# Fitting a minibinder to a YCII-related domain

An arginine stands out on one helix of the target, a YCII-related domain-containing protein from Alphaproteobacteria. It carries a positive charge just after two negative aspartates and just before a loop. The binder facing it is a helical protein of 81 residues.

Target sequence: MTDTSATTSATKAGLGEREPQYLCVCISNEVKPAPKIARSRDEVHAEHVAFLQDLFDRGILFGSGPKVEASGERHGGAVYIMQGVTLAEAKEIAAKEPNIREGLRDVTVHPWRRMWFGG

Starting binder: SEIERALEAELAGHLRGLPEEERRRVFALARQVLEGPNEQQGMINLRLYLREVMPDASLEEISAIQRAVARVARAVRAQRQ

In silico complex, binder last:
């Protein structure tokens, strides 16, 4: 239960009472040096987009985006935040991400409690 | 209604083993995905209910149900343009 929206008796029956106990934060980095892969990078990228769209369509994708350099350029992987899944499910889902499957990126998966959140 | 027929067509096979009351609740939650104000919250509410009433279902089985609802949602949006 988050503390920003649960200061009253609403904790018994509100939308917030259905919030998962944890979000699952997936942190993904580029593997360096990049391994050789048999598939084209464009093909892997298209599958990555479809993977995220599927999670989004199912409500599982709480948020995602690339990690960026101070310059604003992107290089180093991404963060994916999943909701409505157990840690085991999040690990299983993350392992299916096309860049991770191809060995182009790694991933660590962390249960994370949403406590301070702007909106 | 057209939405109810589309949901029945996509979901009936996935829900075959559920008691009638649970089946009706799944359809009600799926309808809330399509007609409610927050599609993503609707999908999570559906997923949580499915895990409750189908405790032995695999991640893939639950995912297939959610994808079936997503297909109906896409079809409805395409028809309403």

Every structure and outcome here is computed, and none comes from a measurement.

At the start, binder helix 4 lies against that arginine, target R58, and its neighbours D54 and D57. Binder helix 3 meets the target loops around G59 and G84. Each candidate mutates the incumbent, the best binder so far, and is compared with it. Only improvements carry forward.

## 1. I44N

What does I44N, in binder helix 3, do to the starting design?

Prediction: Computed binding goes down. Binder I44 rests against target G59, I60, Q83 and G84, whereas the asparagine variant cannot be placed reliably on the target. In this design, a polar amide may be a poor substitute for that hydrophobic packing.

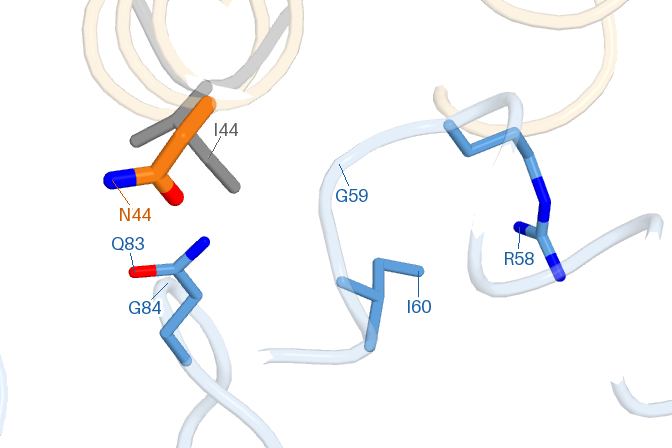
Binder mutation I44N, with the old side chain gray, the new one orange, and target R58, G59, I60, Q83 and G84 blue. Only one of the repeated predictions is pictured each time, with dashes for its possible hydrogen bonds; a bond that most other predictions lack is treated as absent in the text.

## 2. R67Y

How does the binder fare with R67Y in helix 4?

Prediction: It is a far poorer predicted binder. Binder R67 forms a salt bridge with target D54 and touches R58 despite their like charges. Tyrosine brings a bulky neutral ring, but the variant's position is uncertain, so effects of shape and charge cannot be separated.

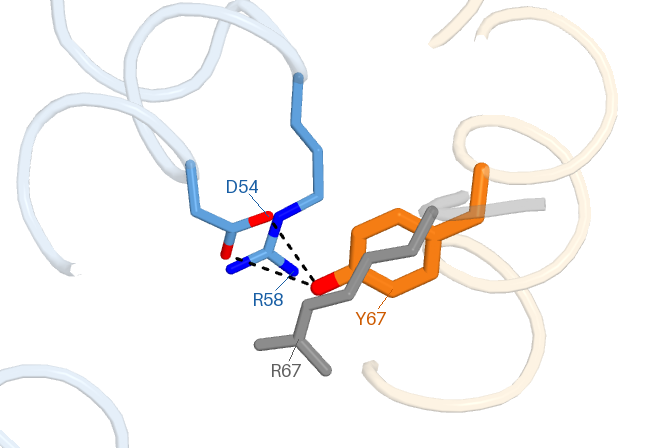
Binder mutation R67Y beside target D54 and R58.

## 3. R47Q/R74Y

What follows from R47Q/R74Y, spanning helices 3 and 4?

Prediction: The modelled interaction gets much weaker. Binder R47 pairs with target E89, touches I60 and hydrogen-bonds to the G84 backbone, while binder R74 pairs with target D57. Neutral replacements cannot keep these salt bridges, and no dependable arrangement emerges. Either mutation, or both, could be responsible.

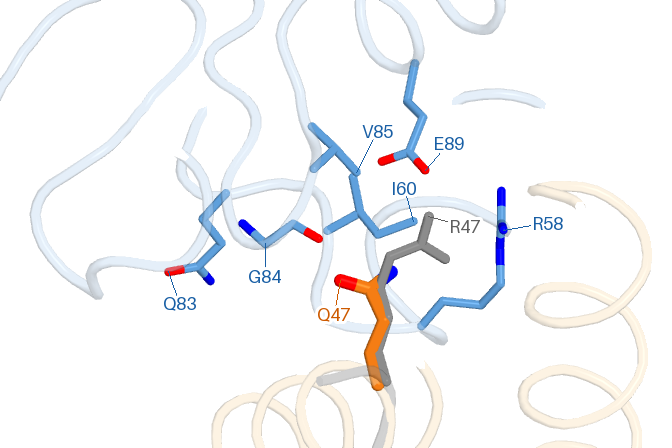
Binder mutation R47Q near target R58, I60, G84 and E89.

## 4. A70E

What happens when A70E adds a negative charge to helix 4?

Prediction: Predicted affinity decreases sharply. Binder A70 only grazes target D57. The variant has no trustworthy placement, but a longer, acidic side chain would plausibly crowd and repel that aspartate.

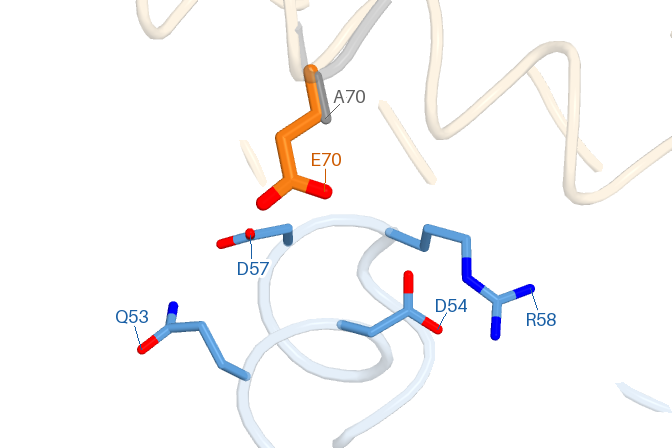
Binder mutation A70E, overlaid on the earlier pose, with target Q53, D54, D57 and R58.

## 5. R51W

How does R51W in helix 3 compare with the incumbent?

Prediction: This candidate is a poorer predicted binder. Binder R51 makes a salt bridge with target E89 and a hydrogen bond to the G84 backbone. Tryptophan lacks arginine's charge and flexible reach, a possible explanation, although its own contacts remain unresolved.

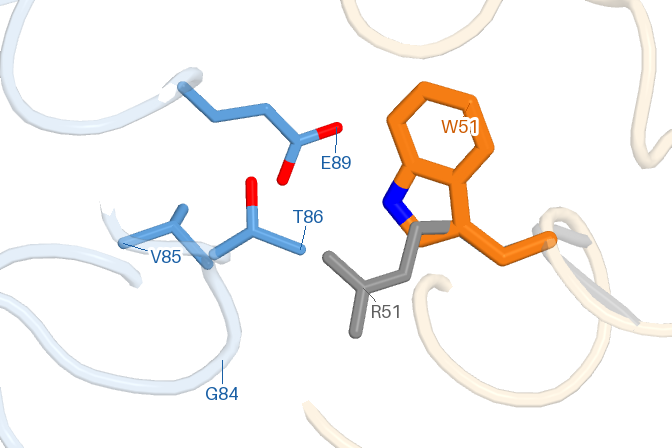
Binder mutation R51W, overlaid on the earlier pose, with target G84, V85, T86 and E89.

## 6. I44T

What is the effect of I44T in helix 3?

Prediction: Computed binding goes down steeply. Threonine is branched like isoleucine, but shorter and polar. It may give up packing against target G59, I60, Q83 and G84 without reaching useful hydrogen-bond partners, though the modelled complex is too uncertain to show this.

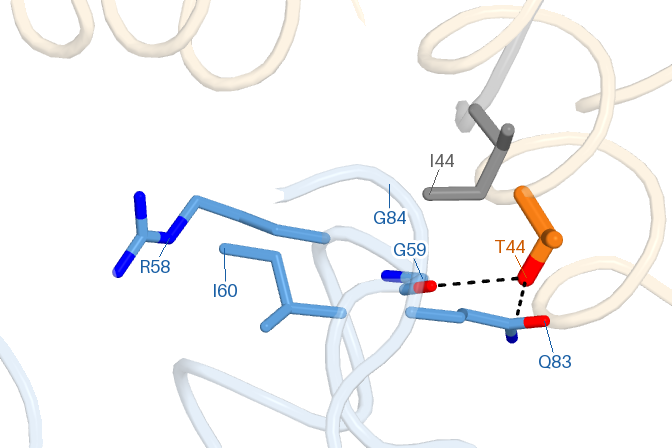
Binder mutation I44T among target G59, I60, Q83 and G84.

## 7. R51H

Where does R51H in helix 3 leave the design?

Prediction: The modelled interaction gets weaker. Histidine is shorter than arginine and mostly neutral, and this variant also lacks a reliable placement. Together with R51W, it suggests that the patch around target G84 and E89 prefers a long, positive hydrogen-bond donor.

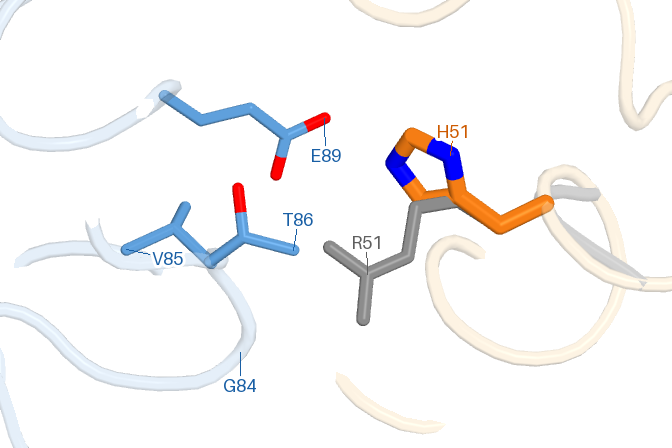
Binder mutation R51H, overlaid on the earlier pose, with target G84, V85, T86 and E89.

## 8. Q41R/Q79A

What comes of Q41R/Q79A, in helices 3 and 4?

Prediction: Predicted affinity increases, and this candidate becomes the incumbent. Neither glutamine has a lasting target contact. The new binder R41 forms a salt bridge with target E19, while binder A79 gains no partner and R51 loses its hydrogen bond to target G84. The added charge pair is a plausible contributor, but neither mutation is tested alone.

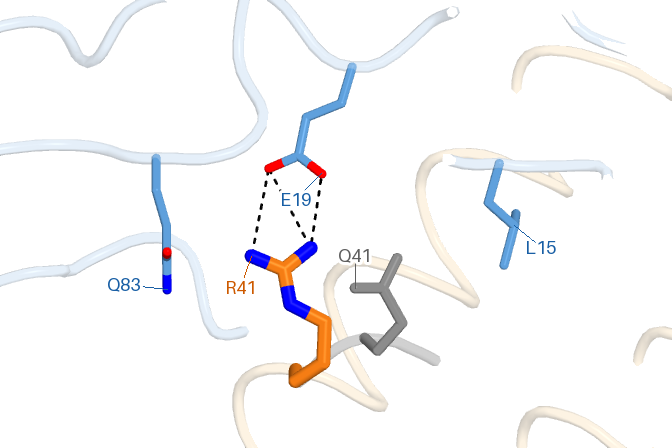
Binder mutation Q41R with target L15, E19 and Q83.

## 9. R47P

How does the incumbent respond to R47P in helix 3?

Prediction: The result is a much poorer predicted binder. Binder R47 lies against target I60 and V85, hydrogen-bonds to the G84 backbone and pairs with E89. Proline can supply neither polar interaction and, lacking a backbone NH, may also disrupt the helix. No credible bound arrangement is found.

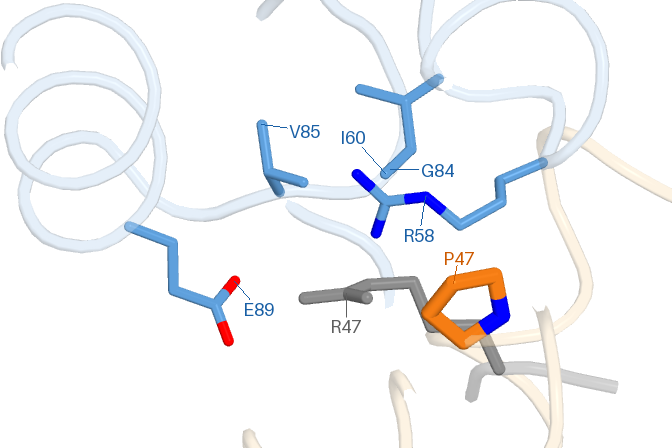
Binder mutation R47P, overlaid on the earlier pose, with target I60, G84, V85 and E89.

## 10. Q40N/L59V

What happens when Q40N/L59V shortens side chains in helices 3 and 4?

Prediction: Computed binding goes down. Binder Q40 touches target F56 and G59 and hydrogen-bonds to the L61 backbone; asparagine keeps only the G59 contact. Binder V59 retains leucine's contacts with target E92 and I93 and adds E89, while binder R67 stops packing against target R58. Lost reach at position 40 may matter, but the mutations are not separated.

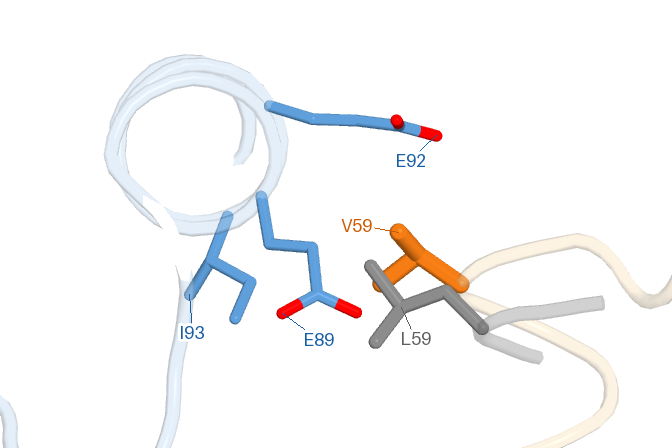
Binder mutation L59V facing target E89, E92 and I93.

## 11. E52A/L59I

What does E52A/L59I do in helices 3 and 4?

Prediction: Predicted affinity decreases greatly. Alanine removes the salt bridge from binder E52 to target R18, and binder R41 and L48 both lose their contacts with target E19. Binder I59 still meets target E92 and I93 and adds E89. The losses around R18 and E19 offer an explanation, although isoleucine's different branching could contribute.

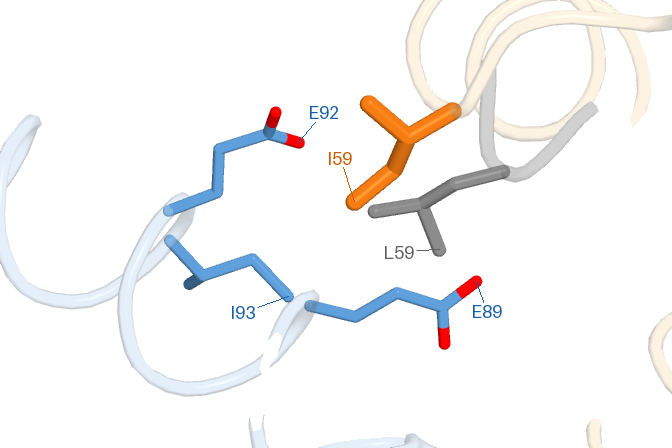
Binder mutation L59I facing target E89, E92 and I93.

## 12. L59M/R67I

How does L59M/R67I, entirely within helix 4, fare?

Prediction: The modelled interaction gets far weaker. In the incumbent, binder L59 sits against target E92 and I93, and binder R67 pairs with target D54 and touches R58. Methionine is longer than leucine, and isoleucine cannot form a salt bridge. With two mutations and no dependable complex, the cause stays open.

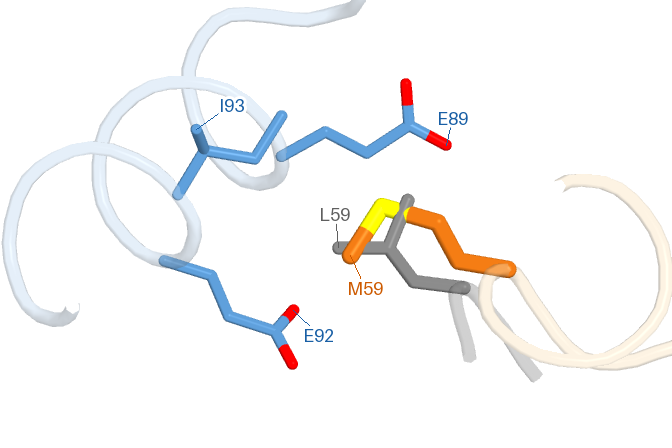
Binder mutation L59M with target E89, E92 and I93.

## 13. N45D

What changes when N45D adds an acid to helix 3?

Prediction: The candidate is a poorer predicted binder. Binder N45 has no consistent partner. Aspartate gains a salt bridge to target R18, but the one between binder R41 and target E19 disappears. A new charge may thus disturb neighbouring pairs even as it makes its own.

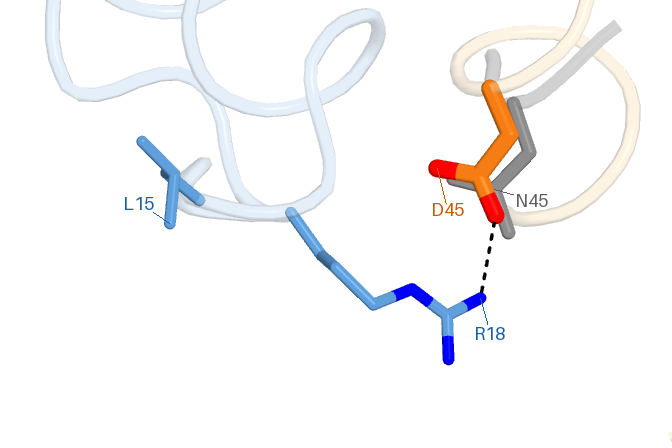
Binder mutation N45D near target L15 and R18.

## 14. Q66N

What follows when Q66N shortens an amide side chain in helix 4?

Prediction: Computed binding goes up, so Q66N joins Q41R/Q79A in the incumbent. Both amides touch target R58 and hydrogen-bond to its backbone, so local contacts do not explain the gain.

The binder does shift, however. Its E39 now meets target F56, its Q40 bonds to the target F62 backbone, and its R47 touches target G59. Binder Q40, R41 and M43 lose contacts with target G59, E19 and R58, respectively. The shorter side chain may allow a better overall fit.

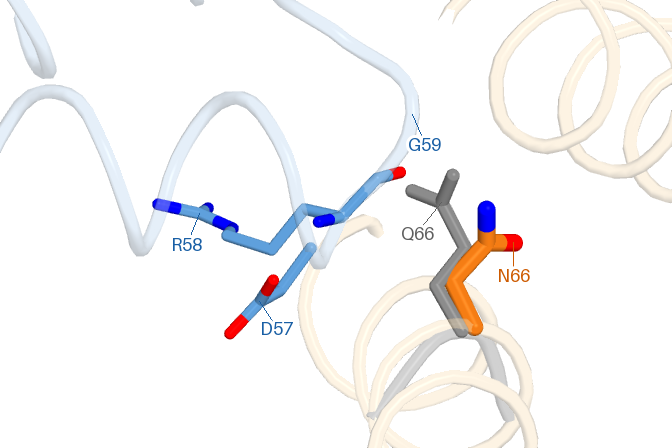
Binder mutation Q66N, with the old binder overlaid on the new pose, beside target D57, R58 and G59.

## 15. Q40V

What is the effect of Q40V in helix 3?

Prediction: Predicted affinity decreases sharply. Valine still touches target F56 but cannot make glutamine's hydrogen bonds to the L61 and F62 backbone. Binder I44 also loses its packing with target G59, and binder N66 its bond to target R58, though binder R67 gains contacts with target D57. Position 40 appears to need both reach and polarity, consistent with candidate 10.

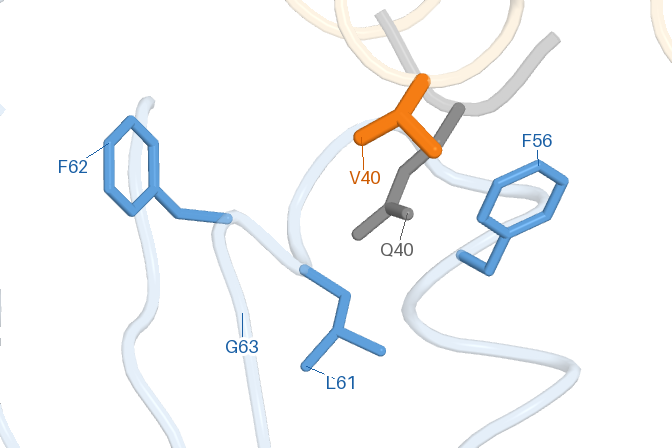
Binder mutation Q40V with target F56, L61, F62 and G63.

## 16. I44N

What does I44N in helix 3 do in the present incumbent?

Prediction: The modelled interaction gets stronger, and the mutation is kept. Binder I44 lies against target G59, F62 and Q83. Asparagine still touches Q83, bonds to it through its own backbone, and hydrogen-bonds to the target backbone at G59 and L61. Binder R41 gains contact with target F62, and binder R67 with target D57, while binder N66 loses its bond to target R58.

The same mutation lowers computed binding in candidate 1. The intervening mutations and shifted pose probably bring backbone partners within the amide's reach.

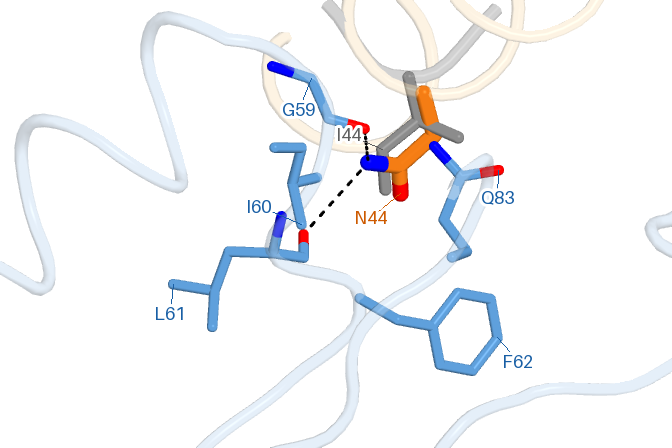
Binder mutation I44N among target G59, I60, L61, F62 and Q83.

## 17. R67L

How does R67L in helix 4 compare?

Prediction: Predicted affinity is essentially unchanged, and the incumbent keeps R67. Leucine preserves packing against target D57 and R58 but loses the D54 salt bridge and the backbone bond to D57. Binder R41 also loses its packing with target F62, and binder S63 its bond to target R58. Packing may matter more than charge here; the tyrosine and isoleucine candidates differ in both shape and background.

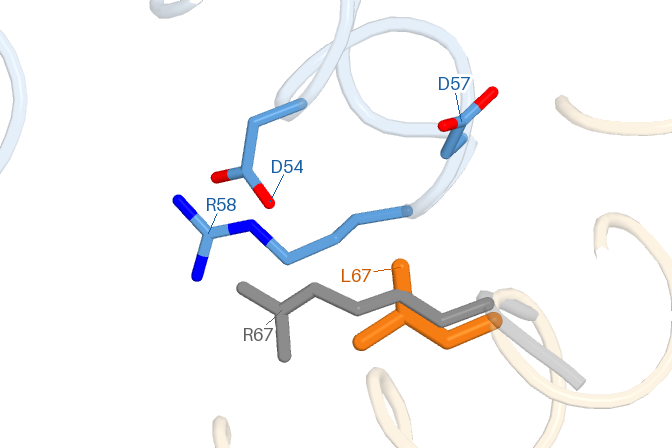
Binder mutation R67L beside target D54, D57 and R58.

## 18. E39V

What comes of E39V in helix 3?

Prediction: Computed binding goes down a long way. Binder E39 leans on target F56, whereas valine finds no lasting partner. The binder moves: its Q40 loses a hydrogen bond and its R41 loses packing at target F62, its M43 trades target D57 for G59, and its R47 gains a bond to the target Q83 backbone. Glutamate's length may help hold this part of the helix in place.

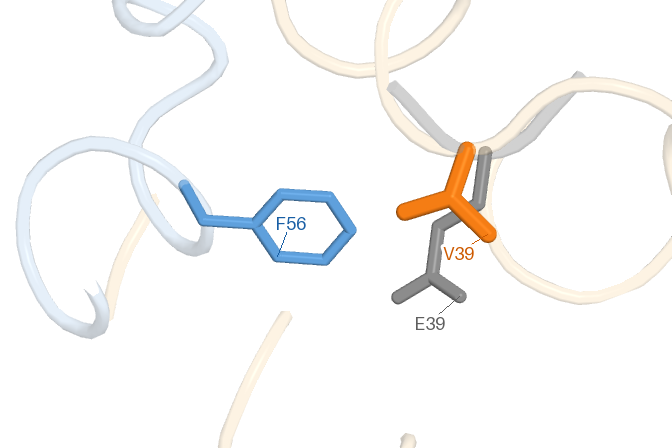
Binder mutation E39V next to target F56.

## What this target wants from a binder

The best design is candidate 16, carrying Q41R/I44N/Q66N/Q79A. It is a far better predicted binder than the start, and its interface is modelled with confidence.

Final binder: SEIERALEAELAGHLRGLPEEERRRVFALARQVLEGPNEQRGMNNLRLYLREVMPDASLEEISAINRAVARVARAVRAARQ

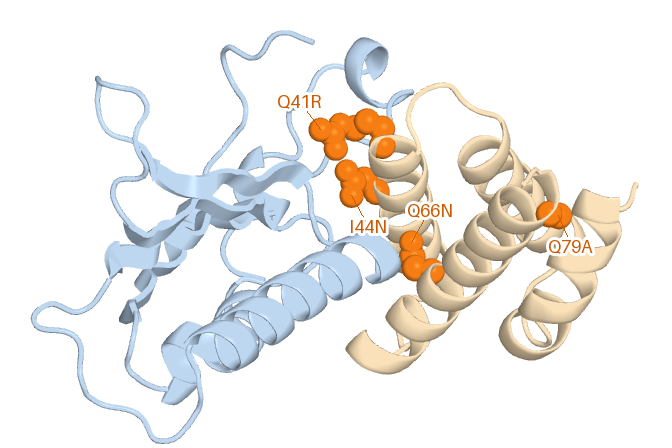
The final complex, with the target pale blue, the binder pale orange, and side chains that differ from the start as orange spheres.

The predictions favor hydrogen bonds from binder helix 3 to the target's exposed backbone. Binder Q40 reaches target L61 and F62, binder R41 reaches target F62, and binder R47 and R51 both reach target G84. Asparagine at binder position 44 suits target G59 and L61, but helps only in the design already carrying Q41R/Q66N/Q79A. On either side, the models support keeping binder E39 against target F56 and binder E52 paired with target R18, though E52 is changed only in a double mutant.

In helix 4, the predictions favor a short amide at 66, a small residue at 70, and arginine or leucine at 67 to lie along target D57 and R58. Binder L59 against target I93 and binder R74 paired with target D57 are reasonable to retain, though neither is tested alone.

The predictions argue against shortening binder positions 39 or 40, and against threonine at 44, aspartate at 45, proline at 47, aromatic rings at 51 or 67, and glutamate at 70. An added salt bridge does not guarantee higher predicted affinity, and a rejected mutation can deserve another try once the pose shifts.